# Fitting a nanobody to a DUF1801 protein

How does a binder grip a surface where aromatic rings, hydroxyl groups and charges lie side by side? The rings offer nonpolar packing, but each polar group that gets buried gives up water and needs a new partner. That is the problem posed by our target, a DUF1801 domain-containing protein from Actinomycetes.

The target sequence: MAPQFATIDDYIASYPDDVQSILEEVRRTIRSAVPAPGETISYAMPTITLDGKPLVYFAAWKQHIGLYPIPRADEATERDLAPYRSTKDTVKLPFDKPIPYDLVKRLAELLVTKRAENAD

Our starting nanobody: QVQLVESGGGLVQAGGSLRLSCAASGSSISDYAIGWYRQAPGKQRDFLAVITPFGETAYADSVKGRFTISRDNAKNTAYLQMNSLKVEDTAVYYCAALDLGIYGSDYWGQGTQVTVSS

Predicted structure:
């Protein structure tokens, strides 16, 4: 399959400067939580990988950043996620509000933990 | 599991229009991102357009302004409106569903042929 963008760098460069800054910080934040993270583009979306397998997709849309998949977390985290939850396993981070980077990091940590639990 | 069937392909003259449909069965597409791709003989499958469950869209530069992706979750169907068709748009067109709730899962239709004559 031949994607429109070969790299996350190319994807980010296609957006206005303010969106580029947000995308870079989301990328950096997710990578900080993932041991030995990889990168690719899948389905036209930036993808962070763990052990060569997709872990989380993030993408810029007209009014928000979308994060996928974000499975159900514990009760405390779900309360913090409530303003950003969209459909099942989907999170939207609106551009017109501060991006909650601390929450993004917690979500990436959740995904790493869930990957480890399923590896057995 | 979702099964996808493309329809609406056919023969059209350059400058014409076609609307492709991607009908889903087995599960609702409400949680899937839907993409359209095409493959000409001897070439790799190229990305064309994607629409999220919430209606956000992105397009390949080669079709931006000519093609429009849409979805109707009540009909469990996605669409690709193709205007100003060119001979180079001749290909088999595929829709795909990405399950945003399940790691790495995607589902593909069998494809529909679009042929643009000069």
């Amino acid at each position: 399959m031949a994607p429109q963008f070969a790299t996350i760098d190319d994807y980010i460069a296609s957006y206005p400067d303010d969106v580029q800054s947000i995308l870079e910080e989301v990328r950096r934040t997710i990578r900080s939580a993932v041991p030995a993270p990889g990168e690719t583009i899948s389905y036209a979306m930036p993808t962070i990988t763990l052990d060569g397998k997709p872990l989380v997709y993030f993408a810029a849309w007209k009014q928000h950043i979308g994060l996928y998949p974000i499975p159900r977390a514990d009760e405390a985290t779900e309360r913090d996620l409530a303003p950003y939850r969209s459909t099942k396993d989907t999170v939207k981070l609106p551009f017109d509000k501060p991006i909650p980077y601390d929450l993004v990091k917690r979500l990436a940590e959740l995904l790493v933990t869930k990957r480890a639990e399923n590896a057995d | 599991q979702v099964q996808l069937v493309e329809s609406g392909g056919g023969l059209v003259q350059a400058g014409g229009s076609l609307r492709l449909s991607c009908a889903a069965s087995g599960s609702s597409i409400s949680d899937y991102a839907i993409g359209w791709y095409r493959q000409a003989p001897g070439k790799q499958r190229d990305f064309l357009a994607v629409i999220t469950p919430f209606g956000e869209t992105a397009y390949a530069d080669s079709v931006k302004g000519r093609f429009t992706i849409s979805r109707d979750n009540a009909k469990n169907t996605a669409y690709l409106q193709m205007n100003s068709l060119k001979v180079e748009d001749t290909a088999v067109y595929y829709c795909a569903a990405l399950d945003l709730g399940i790691y790495g899962s995607d589902y593909w239709g069998q494809g529909t042929q679009v042929t643009v004559s000069s």

All structures and binding outcomes here are computed, not measured. Numbering runs sequentially along each chain, rather than by an antibody scheme. Each mutant is built from, and compared with, the best design so far, which we call the parent.

## 1. Thr52→Leu

We begin in the binder's CDR2, where Thr52 rests against the target's Trp61. With leucine, computed binding goes up. The new side chain keeps Trp61 and also reaches the target's Met45 and Tyr68, probably filling a nonpolar space that threonine cannot span. We keep it.

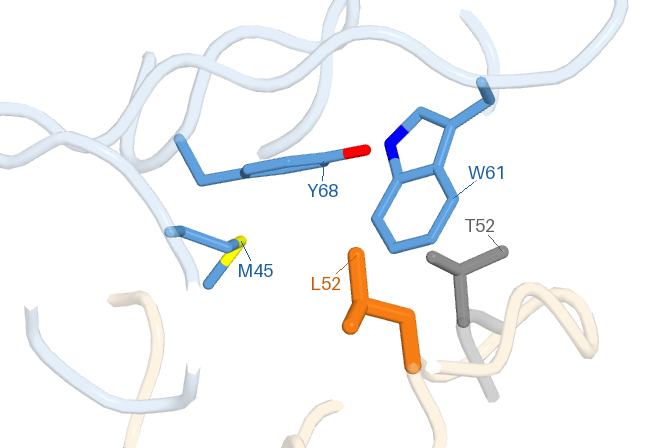
Thr52→Leu, with the old side chain gray, the new one orange, and the target's Met45, Trp61 and Tyr68 blue. Each close-up shows one of several predicted models, with close polar atoms joined by dashes; some don't hold up in repeat predictions, and the text doesn't count them.

## 2. Glu56→Tyr + Ala97→Ile + Leu98→Arg + Tyr103→Asn

Glu56 meets the target's Trp61, His64 and Lys92. In CDR3, Ala97 grazes the target's Tyr43, Leu98 lies against Tyr43 and Tyr57, and Tyr103 hydrogen-bonds to Asn118. Computed binding goes down sharply. No reliable complex emerges, so we cannot single out a cause.

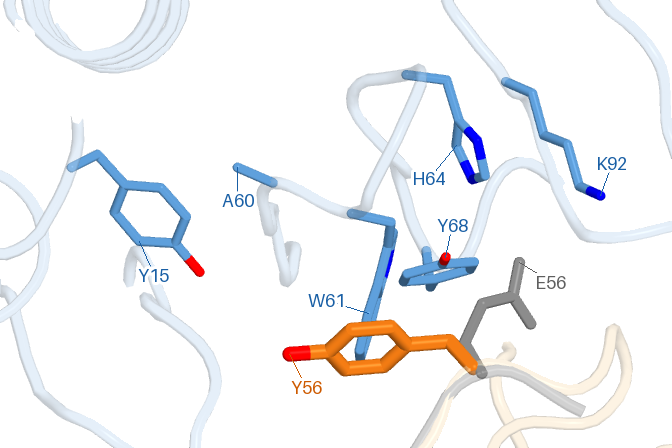
Glu56→Tyr laid onto the parent's pose, near the target's Trp61, His64 and Lys92.

## 3. Phe54→Asp

The binder's Phe54 leans on the target's Thr87 and Thr90. Aspartate sends computed binding up and is carried forward. It sits against Thr90 and Lys92, where a small acid plausibly complements the hydroxyl and positive charge better than a greasy ring does.

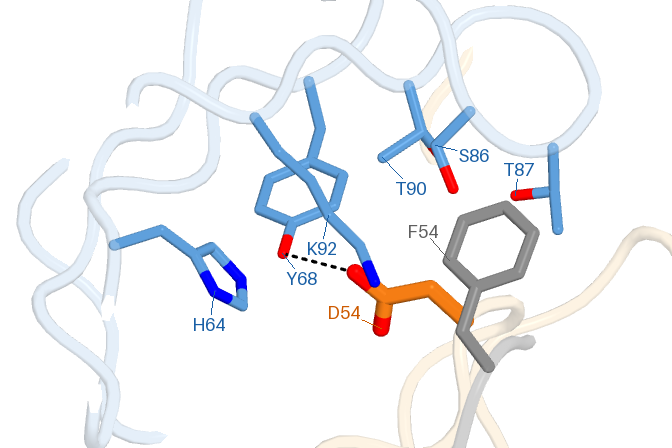
Phe54→Asp beside the target's Thr87, Thr90 and Lys92.

## 4. Leu52→Arg + Asp54→Ser + Leu98→Val + Tyr103→Lys

In the parent, Leu52 contacts the target's Met45, Trp61 and Tyr68, Asp54 meets Thr90 and Lys92, Leu98 touches Tyr43, and Tyr103 meets Asn118. Computed binding goes far down, with no trustworthy pose. A charge in the nonpolar space around position 52 is one suspect among several.

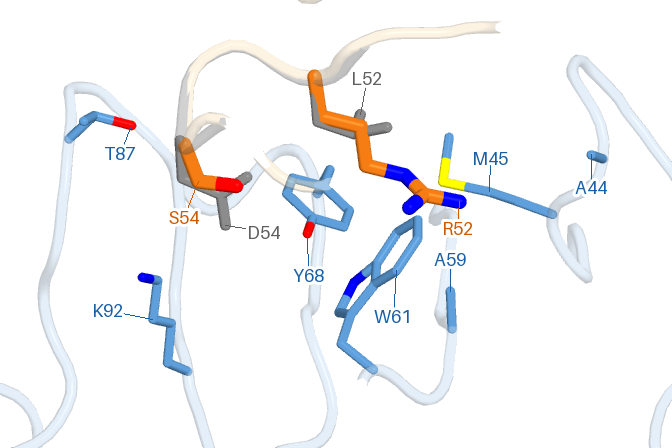
Leu52→Arg + Asp54→Ser laid onto the parent's pose, near the target's Met45, Trp61, Tyr68 and Lys92.

## 5. Glu56→His

Glu56 lies against the target's Trp61 and His64. Here computed binding goes down. Histidine retains both neighbors and even hydrogen-bonds to His64, so its contacts do not explain the loss. Removing a negative charge near the target's Lys92 may matter.

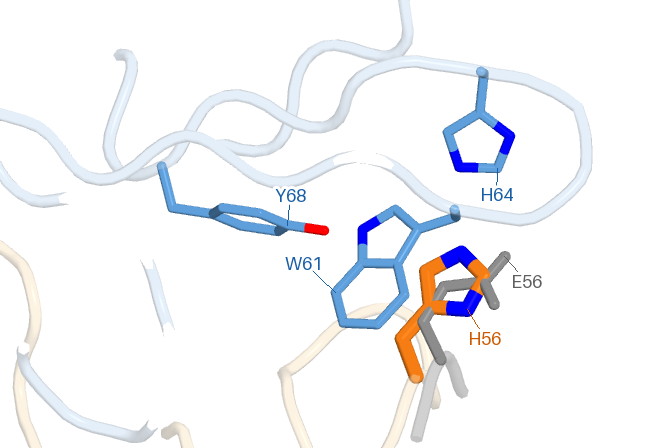
Glu56→His with the target's Trp61, His64 and Tyr68.

## 6. Leu52→Gly

This substitution removes the side chain nestled among the target's Met45, Trp61 and Tyr68. Down goes computed binding, by a wide margin, and the nanobody finds no dependable placement. Leucine probably anchors CDR2, though glycine may also loosen the loop.

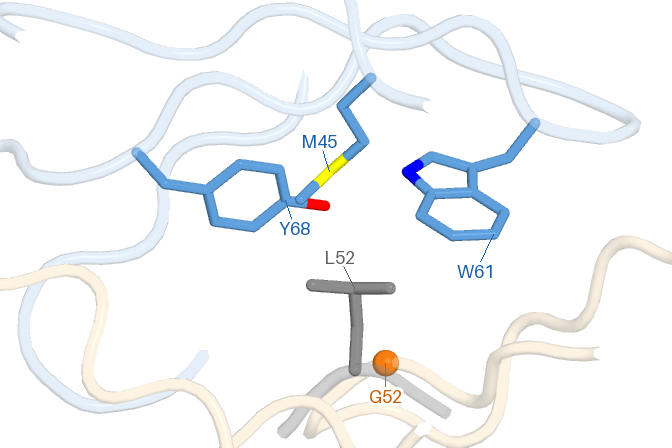
Leu52→Gly by the target's Met45, Trp61 and Tyr68.

## 7. Leu52→Ile + Asp54→Met + Glu56→Leu + Leu98→Val

Leu52 sits among the target's Met45, Trp61 and Tyr68, Asp54 by Thr90 and Lys92, Glu56 by Trp61 and His64, and Leu98 on Tyr43. Computed binding goes down steeply, and the pose is too uncertain to read. Losing both acids could be responsible, as could the altered branching at 52 or 98.

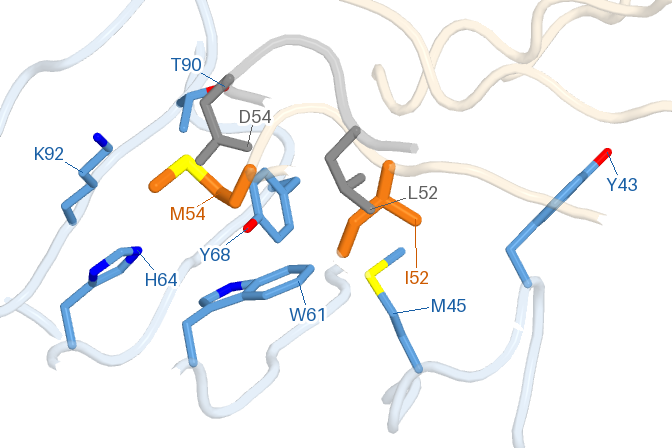
Asp54→Met + Leu52→Ile near the target's Met45, Trp61, Tyr68 and Lys92.

## 8. Tyr103→Leu

The binder's Tyr103 touches and hydrogen-bonds to the target's Asn118. Computed binding holds about level. Leucine only brushes Asn118, suggesting that this hydrogen bond contributes little. The parent stays.

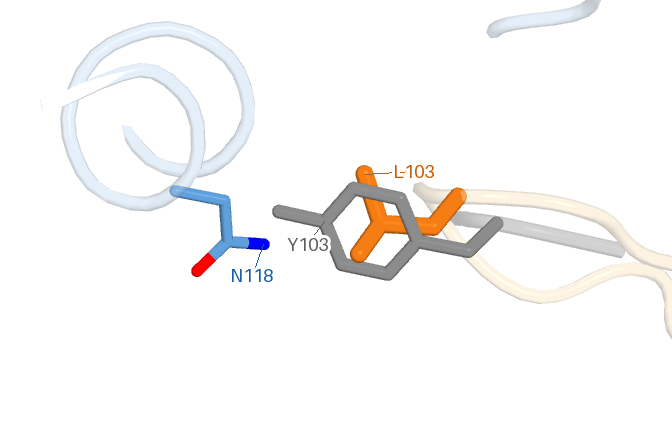
Tyr103→Leu near the target's Asn118.

## 9. Tyr103→Pro

The same tyrosine, still against the target's Asn118, now becomes proline. Computed binding goes up, giving us a new parent. Pro103 settles onto the target's Pro54, Leu55, Tyr57 and Pro69, while the backbone of the binder's Gly104 hydrogen-bonds to Tyr57. Since leucine made little difference, proline's constraint on the loop is the likely advantage.

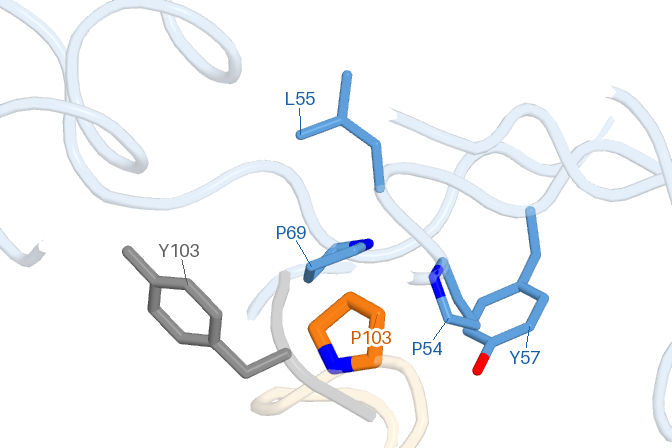
Tyr103→Pro, with the old binder laid onto the new pose, by the target's Pro54, Leu55, Tyr57 and Pro69.

## 10. Val50→Ile + Glu56→Ile + Ala96→Ile + Gly104→Ala

Val50 and Ala96 touch the target's Tyr43, Glu56 meets Trp61 and His64, and Gly104 bonds through its backbone to Tyr57. The result is that computed binding goes down heavily. The new residues keep similar neighbors, but Ile50 scarcely reaches Tyr43, and the binder's Leu52 loses Met45 and Tyr68. Added bulk may unseat the interface, although an acid is lost too.

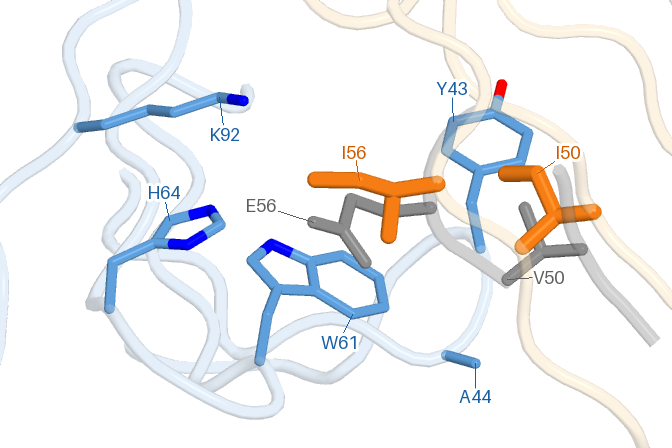
Glu56→Ile + Val50→Ile with the target's Tyr43, Trp61 and His64.

## 11. Gly35→Pro + Ala58→Asn + Leu98→Gln + Gly101→Leu

Gly35 grazes the target's Tyr43, Ala58 grazes Trp61, and Gly101 skims Pro69 and Asp89. Leu98 rests on Tyr43 and Tyr57. Computed binding goes up, and all four substitutions are kept.

In a shifted pose, Pro35 and Gln98 press on the target's Tyr43, Asn58 hydrogen-bonds to its backbone and touches Ala44 and Trp61, and Leu101 covers Pro69 and Pro71. The binder's Asp54 trades a salt bridge with Lys92 for a hydrogen bond to Tyr68. Filling gaps probably helps, but no single substitution can take the credit.

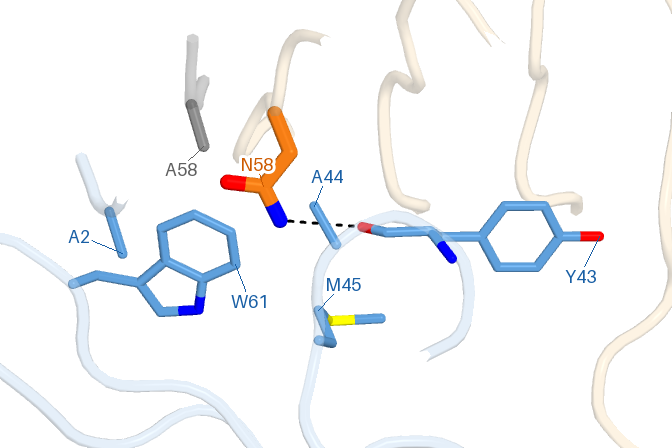
Ala58→Asn with the target's Tyr43, Ala44 and Trp61.

## 12. Thr57→Ile

The binder's Thr57 is only just in reach of the target's Trp61. Computed binding is essentially unchanged. Isoleucine stays equally peripheral, apparently with little surface to bury, and we retain threonine.

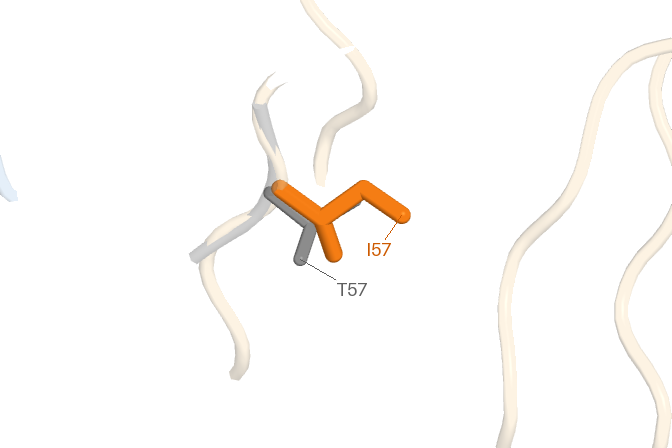
Thr57→Ile, with no target residue close enough to be drawn.

## 13. Leu100→Asp

Leu100 lies on the target's Tyr57 and Pro69. With aspartate, computed binding goes down. The new carboxylate ends up beside the target's Asp89, and the binder's Leu101 loses Pro69. We seem to have exchanged nonpolar packing for repulsion between like charges.

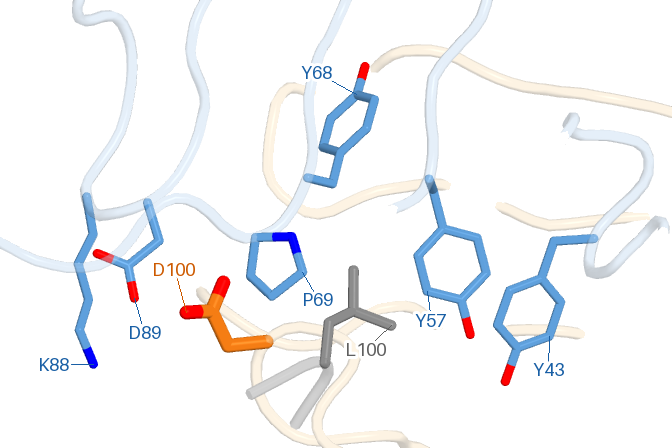
Leu100→Asp near the target's Tyr57, Pro69 and Asp89.

## 14. Asp54→Arg

Asp54 hydrogen-bonds to the target's Tyr68 and sits against Thr90 and Lys92. On reversing the charge, computed binding goes down markedly. Arginine lies against Thr87 and Thr90, the hydrogen bond from this position is gone, and the binder's Leu52 loses Trp61. Like phenylalanine, it is probably too large here, and it also brings positive charge near Lys92.

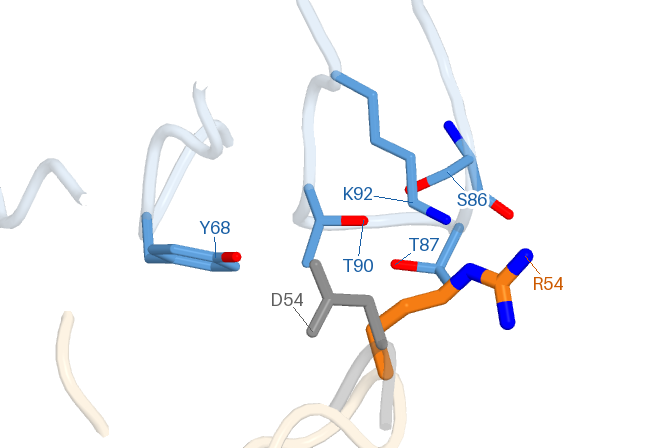
Asp54→Arg among the target's Tyr68, Thr87, Thr90 and Lys92.

## 15. Tyr59→Phe

The binder's Tyr59 makes glancing contact with the target's Met1. Computed binding hardly moves. Phenylalanine brushes the target's Gln4 instead, so the hydroxyl appears dispensable. The parent is unchanged.

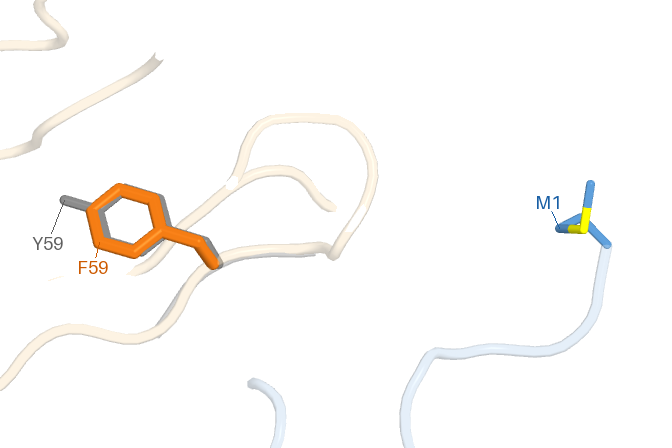
Tyr59→Phe near the target's Met1.

## 16. Asn58→Glu

Asn58 hydrogen-bonds to the backbone of the target's Tyr43 and touches Ala44 and Trp61. Computed binding goes a long way down. The nanobody adopts a different pose, with Glu58 against Trp61 and hydrogen-bonded to His64 and Tyr68. Those bonds do not compensate, perhaps because the original site needs a short, neutral amide that can donate a hydrogen bond.

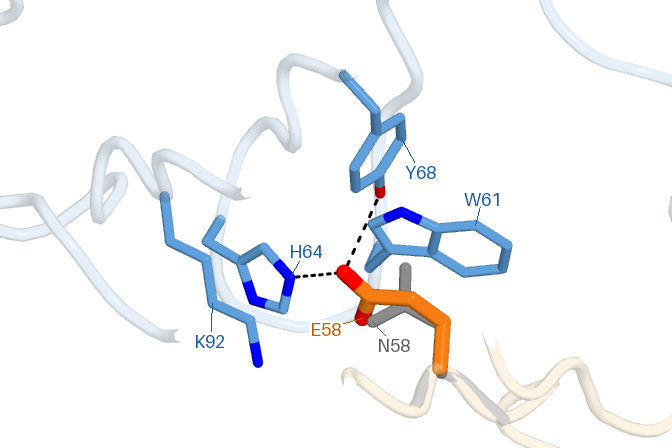
Asn58→Glu, with the old binder laid onto the new pose, by the target's Trp61, His64 and Tyr68.

## 17. Pro35→Gly + Asp54→Phe + Gln98→Leu + Leu101→Gly

Each of these restores a starting residue. Pro35 and Gln98 contact the target's Tyr43, Asp54 meets Tyr68, Thr90 and Lys92, and Leu101 covers Pro69 and Pro71. Computed binding goes down substantially. The pose shifts, Leu98 regains the target's Tyr57, Phe54 moves to Thr87, and both glycines make only faint contact. This fits the earlier gains without separating their contributions.

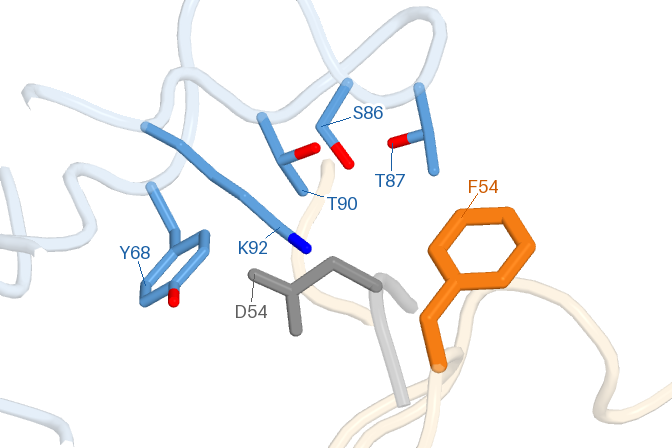
Asp54→Phe with the target's Tyr68, Thr87, Thr90 and Lys92.

## 18. Glu56→Ser + Asn58→Lys + Gln98→Tyr + Leu101→Phe

Glu56 hydrogen-bonds to the target's His64 and Asn58 to the Tyr43 backbone, while Gln98 rests on Tyr43 and Leu101 on Pro69 and Pro71. Computed binding goes down severely, leaving no credible pose. Lost hydrogen bonds and crowding by the new rings are both possible causes.

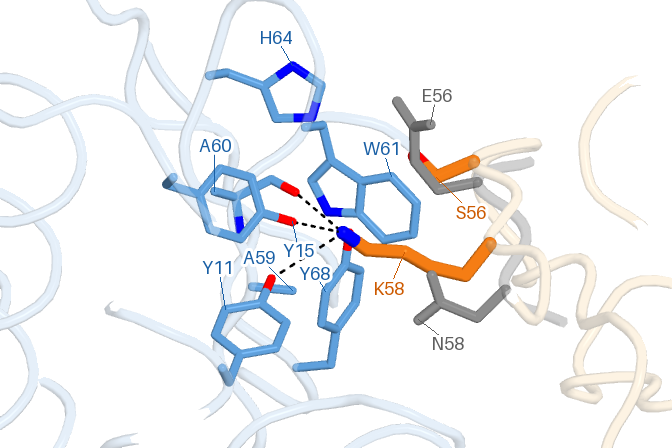
Asn58→Lys + Glu56→Ser near the target's Trp61, His64 and Tyr68.

## What the target asks of a binder

The best design is mutant 11, carrying Gly35→Pro + Thr52→Leu + Phe54→Asp + Ala58→Asn + Leu98→Gln + Gly101→Leu + Tyr103→Pro. Its computed binding is far above that of the start, and its interface is predicted with confidence.

Its sequence: QVQLVESGGGLVQAGGSLRLSCAASGSSISDYAIPWYRQAPGKQRDFLAVILPDGETNYADSVKGRFTISRDNAKNTAYLQMNSLKVEDTAVYYCAAQDLLIPGSDYWGQGTQVTVSS

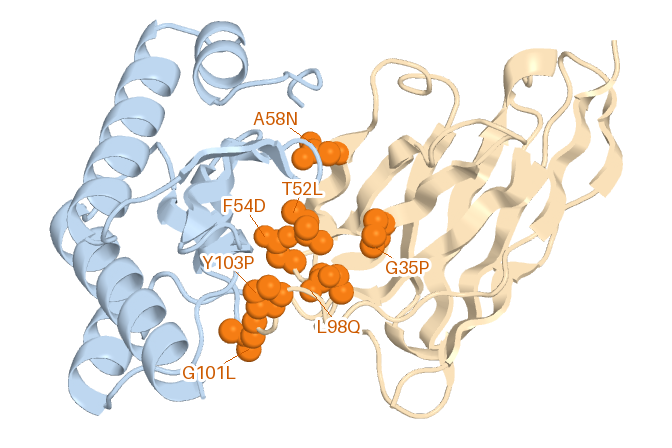
The final complex, with the target pale blue, the binder pale orange, and side chains that differ from the start as orange spheres.

In CDR2, the predictions favor leucine at 52, packed among the target's Met45, Trp61 and Tyr68, with polar partners around it. These are aspartate at 54 by Tyr68 and Lys92, glutamate at 56 by His64, and asparagine at 58 against the Tyr43 backbone.

In CDR3, they favor leucine at 100 on the target's Tyr57 and Pro69. They also favor proline at 103, which ends up against the target's Lys53 and probably shapes the loop. Binder residues Pro35 and Gln98 on the target's Tyr43, and Leu101 on its Pro69 and Pro71, are supported only as part of a group. Binder positions 57 and 59 seem to matter little.

The predictions argue against stripping the side chain from 52, placing a bulky or positive residue at 54, replacing the acid at 56, or introducing one at 58 or 100. The pattern they favor is snug nonpolar packing on the target's rings, with each charge matched to its immediate neighbors.